# Side-chain preferences of a minibinder against Protein NATD1

A leucine on a short helix near the C-terminus of Protein NATD1, from Braconidae, lay at the centre of the target site. Isoleucines flanked it on one side and a loop at the end of the chain on the other, with acidic residues nearby. A helical minibinder of 72 residues was varied against this surface. All structures, and all gains and losses in binding, came from computation and not from experiment.

Target sequence: MNTSTLFISHFSRIIIQTRCLFGVHHNPKRQIFYIKLNNNERATLLYKKNDNILDIKSVYVPEEYENRGIARLLAEAAFTYAIKENFNLILTCKYTQRVYEKIKSPELEDRVIGPLNLLKPL

Starting binder sequence: MSDEELAKKFGEKKEEMINKIKNGESSDKTVESFMKFLEREIEKHGGTVEAYKLAKKYYKEMHETVEEVRNQ

The two are predicted to dock like this:
């Protein structure tokens, strides 16, 4: 057993090393990002991809895992995916709107096309 | 409707709304009405990338115009 391999995991590699850590997995067929938690629970980000638009619909985190940065990890994984794949973003999920407002990098701002109320200056 | 026709529609509506603001109507209410118009048109146009990008462009331009009017 080689436990040192588990400690070098990165978010983008977590799909391969799935069962030992709180890592972000991506299932593009089901259009979800998820983190496996204890007791067969999952935190999940749901999206809908149509053409070149990634619409982030919702984030769910079980109550006992709230306020531990888990939803933020899911949001950042989805943002990274859109940037890497050159998708436009719609942030239907209000939590991800708040994360966007905090990060608001030029790369993200260029990609976010809705909802419009998110796009007002200042 | 084509993307070009949609852009013309957005531009004409923006001019109408800008004129309302210049004539003394509430800028906050007028900008909100314009936003809702754009959202409806995006949906009618099928929610395409071009429709969203056009709406983003004109929505930002509306806000710039509001700032110009406020600074007169």
């Amino acid at each position: 057993m080689n436990t040192s391999t588990l400690f070098i995991s990165h978010f983008s590699r977590i799909i391969i090393q799935t069962r030992c850590l709180f890592g972000v997995h991506h299932n593009p067929k089901r259009q979800i990002f998820y983190i496996k938690l204890n007791n067969n629970e999952r935190a999940t980000l749901l999206y809908k991809k149509n053409d070149n638009i990634l619409d982030i619909k919702s984030v769910y985190v079980p109550e006992e895992y709230e306020n531990r940065g888990i939803a933020r990890l899911l949001a950042e994984a989805a943002f990274t995916y859109a940037i890497k794949e050159n998708f436009n973003l719609i942030l239907t999920c209000k939590y991800t709107q708040r994360v966007y407002e905090k990060i608001k990098s030029p790369e993200l701002e260029d990609r976010v096309i809705g909802p419009l109320n998110l796009l007002k200056p200042l | 409707m084509s993307d070009e026709e949609l852009a013309k529609k957005f531009g004409e509506k923006k001019e109408e709304m800008i004129n309302k603001i210049k004539n003394g109507e509430s800028s906050d209410k007028t900008v909100e009405s314009f936003m809702k118009f754009l959202e409806r048109e995006i949906e009618k146009h099928g929610g395409t990338v071009e429709a969203y990008k056009l709406a983003k462009k004109y929505y930002k331009e509306m806000h710039e115009t509001v700032e110009e009017v406020r600074n007169q």

That leucine, target Leu116, was enclosed by Met35, Leu38 and Glu39 from binder helix 2 and by Ala55 and Tyr59 from helix 3. Helix 3 ran from target Ile53, Ile90 and Ile113, past Glu109, to the terminal loop of Leu119, Lys120 and Pro121. Each variant was made from, and compared with, the best design so far, called the parent sequence.

## The terminal loop and the central leucine

The variant A55H + Y59F + H63L, all on helix 3, was disfavored by the calculation. His55 only grazed target Leu116, where alanine had packed, and Leu63 exchanged target Lys120 and Pro121 for Leu119. Phe59 kept the partners of the tyrosine. New contacts elsewhere, including a salt bridge from binder Glu32 to target Lys120, evidently did not compensate.

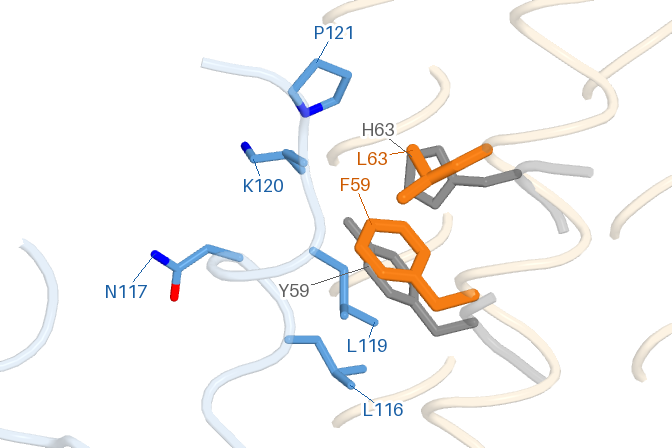
Y59F and H63L beside target Leu116, Leu119, Lys120 and Pro121, with old side chains in gray, new ones in orange and target residues in blue. These views use one predicted model apiece and draw its polar contacts as dashes; a bond that most other predictions lack is treated as absent in the text.

H63W alone was predicted to improve binding and entered the parent sequence. Tryptophan lay against target Lys120 and Pro121, just as histidine had. The larger indole probably covered more of the proline ring and the aliphatic part of the lysine.

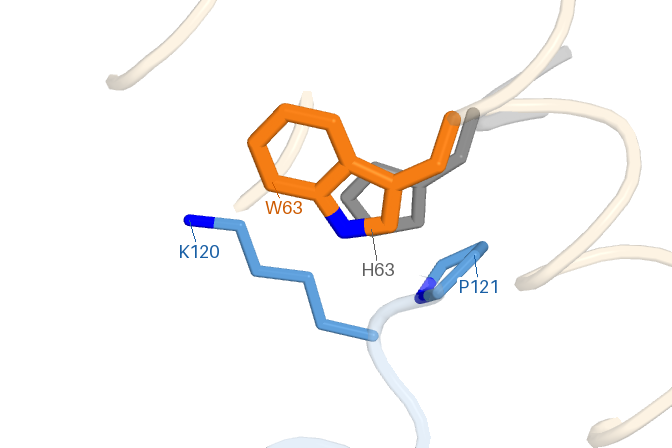
H63W beside target Lys120 and Pro121.

A55R was expected to hurt. Arginine stayed against target Leu116 and added a hydrogen bond to the backbone of Ile113, but binder Met35 lost target Asn117 and binder Leu38 lost Leu116. A long side chain here may have pushed helix 2 away from the target.

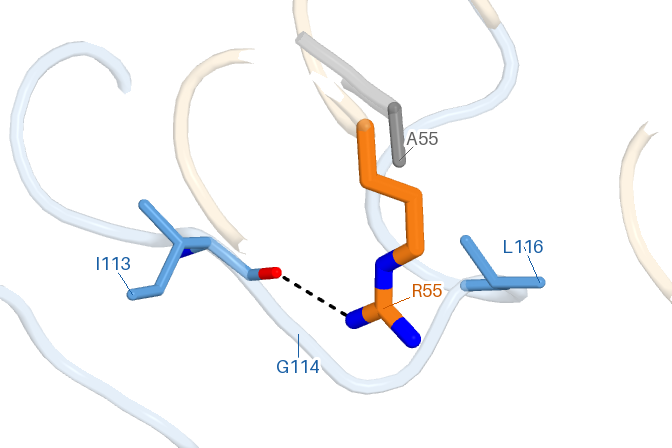
A55R beside target Ile113, Gly114 and Leu116.

The calculation strongly disfavored E39Q + K53Y + W63E. No reliable binding arrangement emerged, so new contacts could not be assigned. In the parent sequence, binder Glu39 and Lys53 had only brushed the target, whereas Trp63 had covered target Lys120 and Pro121. Replacing that ring with a carboxylate was a plausible cost, though not an isolated one.

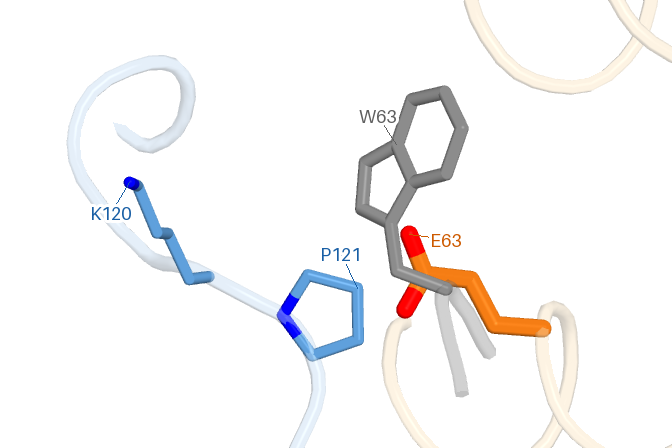
W63E with target Lys120 and Pro121.

## The acidic patch and the rim around Leu116

A55Y + K56R + K60E was predicted to impair binding severely, and the binder could not be placed with confidence. Lys56 had donated hydrogen bonds to the backbone of target Glu109, Asp110 and Val112, and Lys60 had formed a salt bridge with Glu109. Glu60 may have turned that attraction into repulsion, while Tyr55 may have crowded target Leu116.

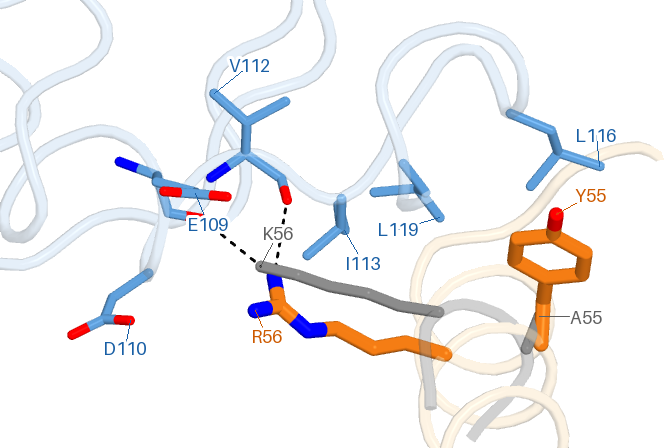
K56R and A55Y with target Glu109, Asp110, Val112 and Leu116.

Y59W left predicted binding essentially unchanged, and tyrosine was retained. Tyr59 had rested on target Leu116 and Leu119; tryptophan did likewise, reached Lys120 and hydrogen-bonded to the Leu116 backbone. The position appeared to accept either large aromatic residue, with no clear benefit from the added contacts.

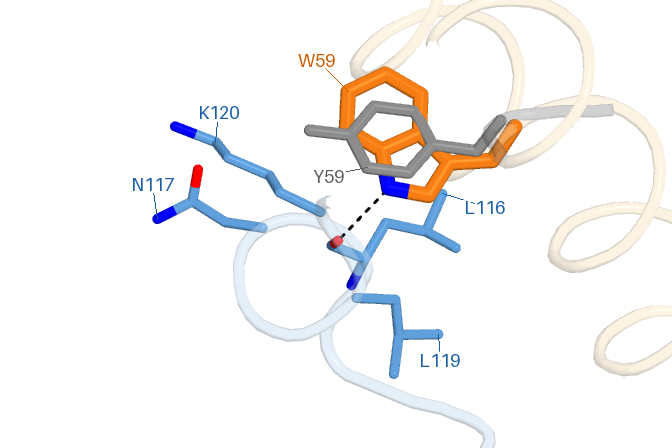
Y59W beside target Leu116, Leu119 and Lys120.

On helix 2, E39Q by itself was disfavored by the calculation. Glutamate and glutamine both made only glancing contact with target Leu116, so the contacts did not explain the result. The lost negative charge may have mattered, since the two side chains are nearly identical in size.

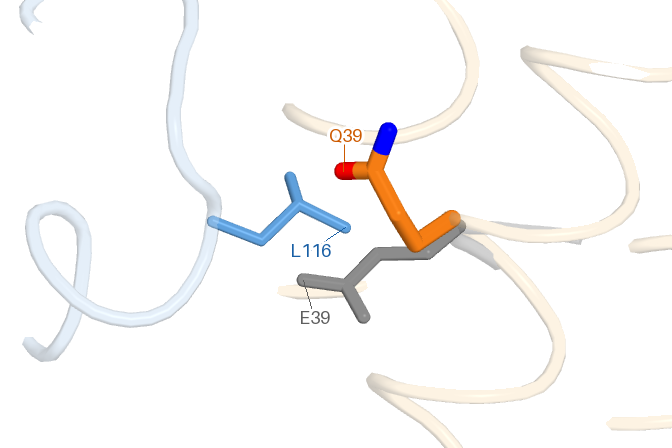
E39Q beside target Leu116.

M35Q + K56Y + K60Y was expected to hurt greatly and yielded no dependable model of the complex. Binder Met35, which had lain against target Leu116 and Asn117, became polar, and both lysines facing the acidic patch gave way to neutral rings. Lost hydrophobic packing and lost charge could each have contributed.

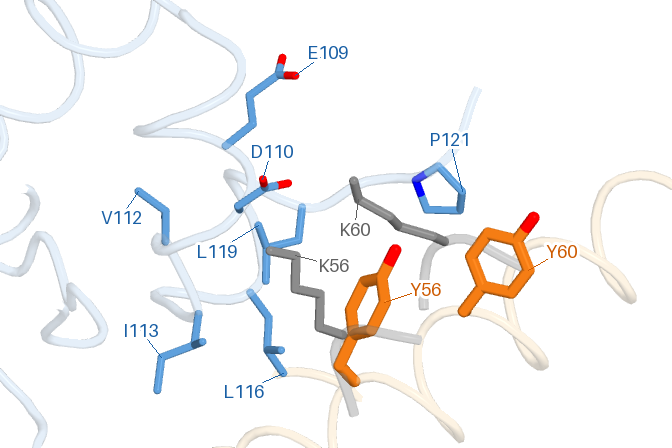
K56Y and K60Y with target Glu109, Asp110, Val112 and Leu119.

I42V + K60R + V69I was favored by the calculation, and all three edits were carried forward. Arg60 preserved the salt bridge with target Glu109, added a hydrogen bond to the Leu119 backbone and lay against Pro121, while binder Glu39 settled onto Leu116. The broad guanidinium group seemed suited to linking the acidic patch with the terminal loop. Binder positions 42 and 69 had no persistent target contact before or after, but the share of each edit was not separated.

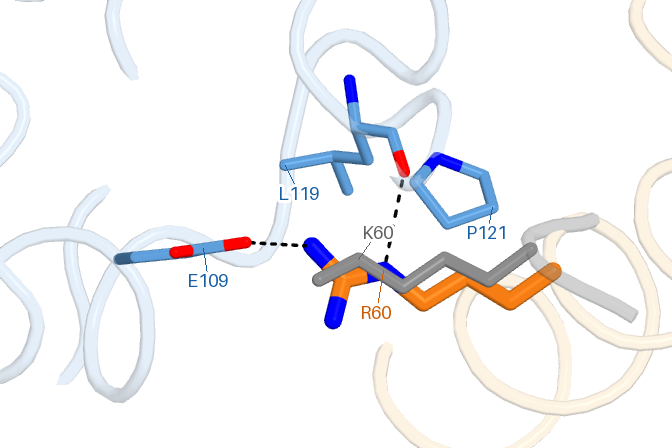
K60R beside target Glu109, Leu119 and Pro121.

## Helix 3 along the isoleucine patch

V49L + K56R + Y59L was predicted to impair binding. Leu49 kept target Ile53 and added Asn88, but Arg56 abandoned the backbone of Glu109, Asp110 and Val112 for that of Ile113. Leu59 held only Leu119, giving up Leu116 and Lys120. Binder Tyr52 also left target Ile53, and Arg60 lost its salt bridge and hydrogen bond, suggesting that helix 3 had shifted.

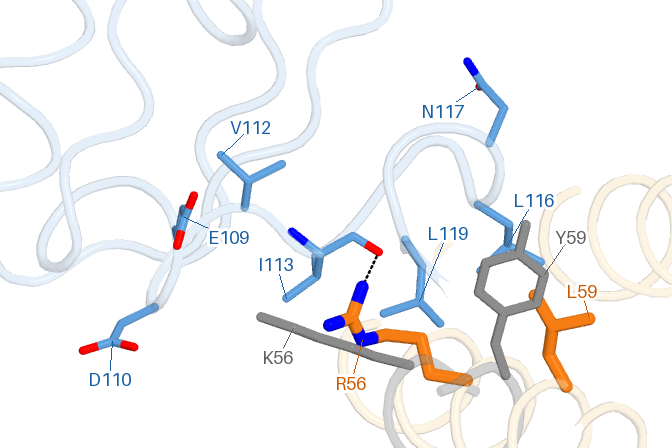
K56R and Y59L beside target Glu109, Ile113, Leu116 and Leu119.

For V49Y + K53N + R60A, the predicted impairment was large and the position of the binder uncertain. Val49 had sat against target Ile53, where tyrosine may have been too bulky, and Lys53 had only skimmed Asn88 and Ile113. An alanine side chain could supply neither of the polar interactions of Arg60, another possible cause.

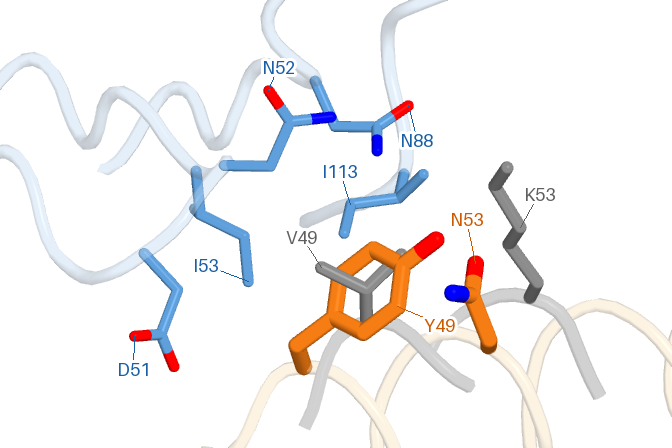
V49Y and K53N with target Ile53, Asn88 and Ile113.

## The surface from Leu116 to Pro121

E39H + A55G + R60I was heavily disfavored by the calculation. Glu39 and Ala55 had both packed against target Leu116, the former also hydrogen-bonding to its backbone, whereas His39 and Gly55 scarcely reached it. Ile60 retained target Pro121 but lost Glu109 and Leu119. Central packing and polar anchoring were thus reduced together, and glycine may also have destabilized helix 3.

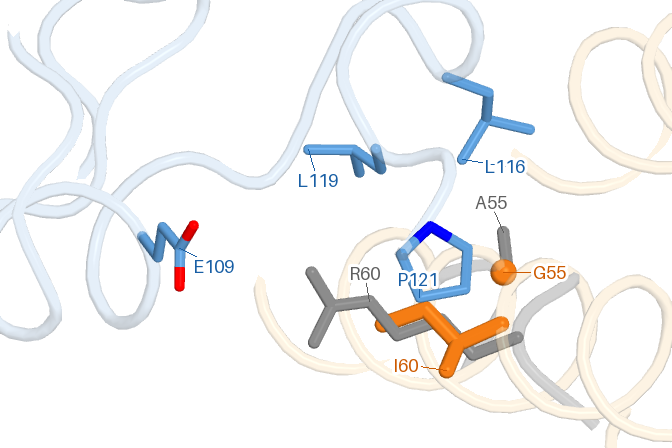
R60I and A55G beside target Glu109, Leu116, Leu119 and Pro121.

E15K + E39I + Y59K was expected to hurt badly, and no trustworthy placement was found. Glu15, on helix 1, had made no lasting target contact, but Glu39 and Tyr59 had both bordered target Leu116. The edits removed an aromatic surface and made the binder more positive, which may have been unfavorable near target Lys120.

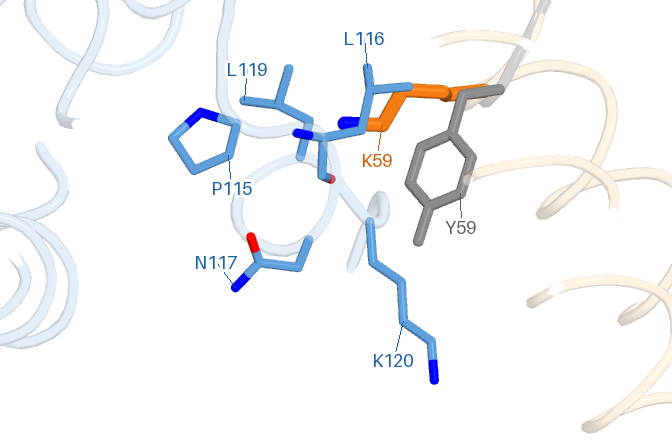
Y59K, laid onto the pose of the earlier design, with target Leu116, Leu119 and Lys120.

The single edit Y59H was predicted to impair binding sharply. Tyrosine had spanned target Leu116, Leu119 and Lys120, but histidine reached only Leu116. Binder Ala55 also lost Leu116, and Arg60 lost its polar links to Glu109 and Leu119. Given the tolerance of tryptophan, a large, mostly nonpolar ring here probably helped to seat the neighbouring residues as well.

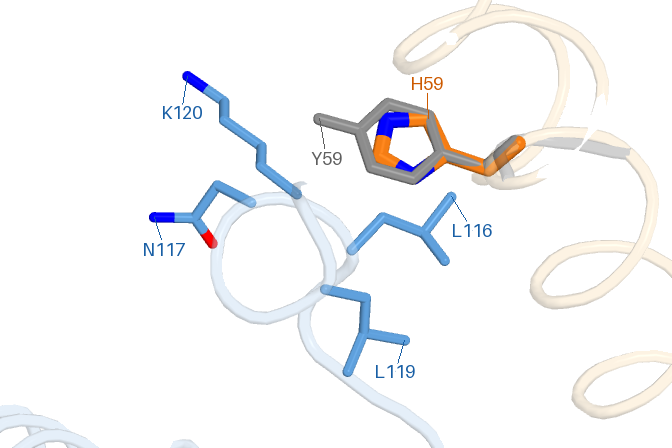
Y59H beside target Leu116, Asn117, Leu119 and Lys120.

G47E + A55P + R60K was disfavored by a wide margin in the calculation. Position 47, in a binder loop, lost its faint contact with target Ile53. Pro55 still met target Leu116, but Lys60 kept none of the contacts of arginine. Because lysine had reached target Glu109 in the starting design, distortion of helix 3 by proline, which lacks a backbone amide hydrogen, was a plausible contributor.

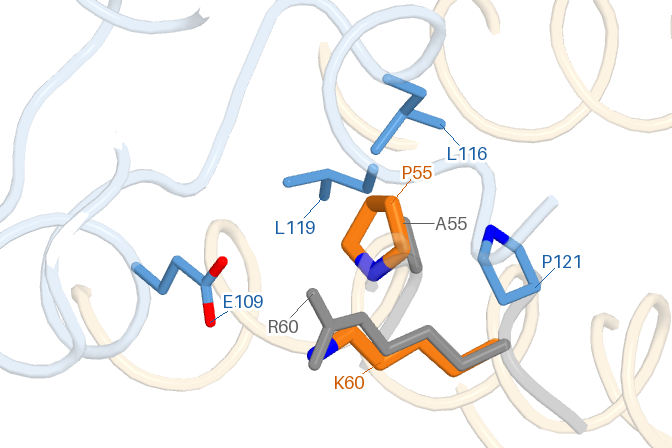
R60K and A55P with target Glu109, Leu116, Leu119 and Pro121.

W63Y was expected to hurt. Tyrosine lay against the same target residues, Lys120 and Pro121, and binder Glu64 gained contact with Pro121, so no lost partner accounted for the result. As in the comparison with histidine, the broader face of tryptophan may have fitted the loop better.

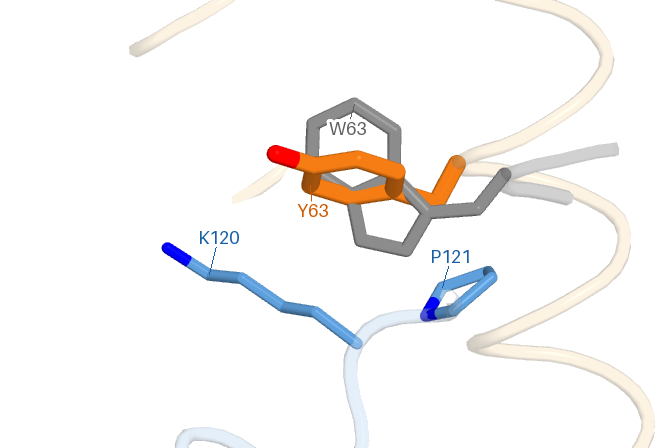
W63Y beside target Lys120 and Pro121.

## The interface as a whole

The best design carried I42V + K60R + H63W + V69I. It was predicted to bind far better than the starting design, and its interface was modelled with confidence.

Final binder sequence: MSDEELAKKFGEKKEEMINKIKNGESSDKTVESFMKFLEREVEKHGGTVEAYKLAKKYYREMWETVEEIRNQ

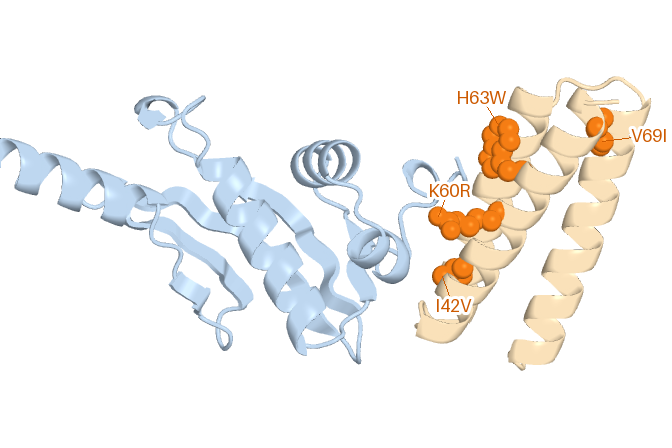
The whole final complex, with the target in pale blue, the binder in pale orange and side chains that differ from the start as orange spheres.

The predictions favored a binder that enclosed target Leu116 with Met35, Leu38, Glu39, Ala55 and Tyr59. Single edits supported glutamate over glutamine at 39, the small alanine over arginine at 55, and tyrosine or tryptophan at 59. At the terminal loop, binder position 63 did better with tryptophan than with histidine or tyrosine. At the opposite end, binder Val49 and Tyr52 covered the target isoleucines, although neither was tested alone.

Toward the acidic patch, the predictions favored positive side chains: binder Lys56 to meet backbone carbonyls, and Arg60 to bridge target Glu109 and Leu119. Both preferences rested on combined edits. The calculations argued against bulky or helix-breaking residues at 55, smaller or charged replacements for the rings at 59 and 63, and loss of positive charge at 56 or 60. They also cautioned against adding a contact at the expense of the existing packing around target Leu116.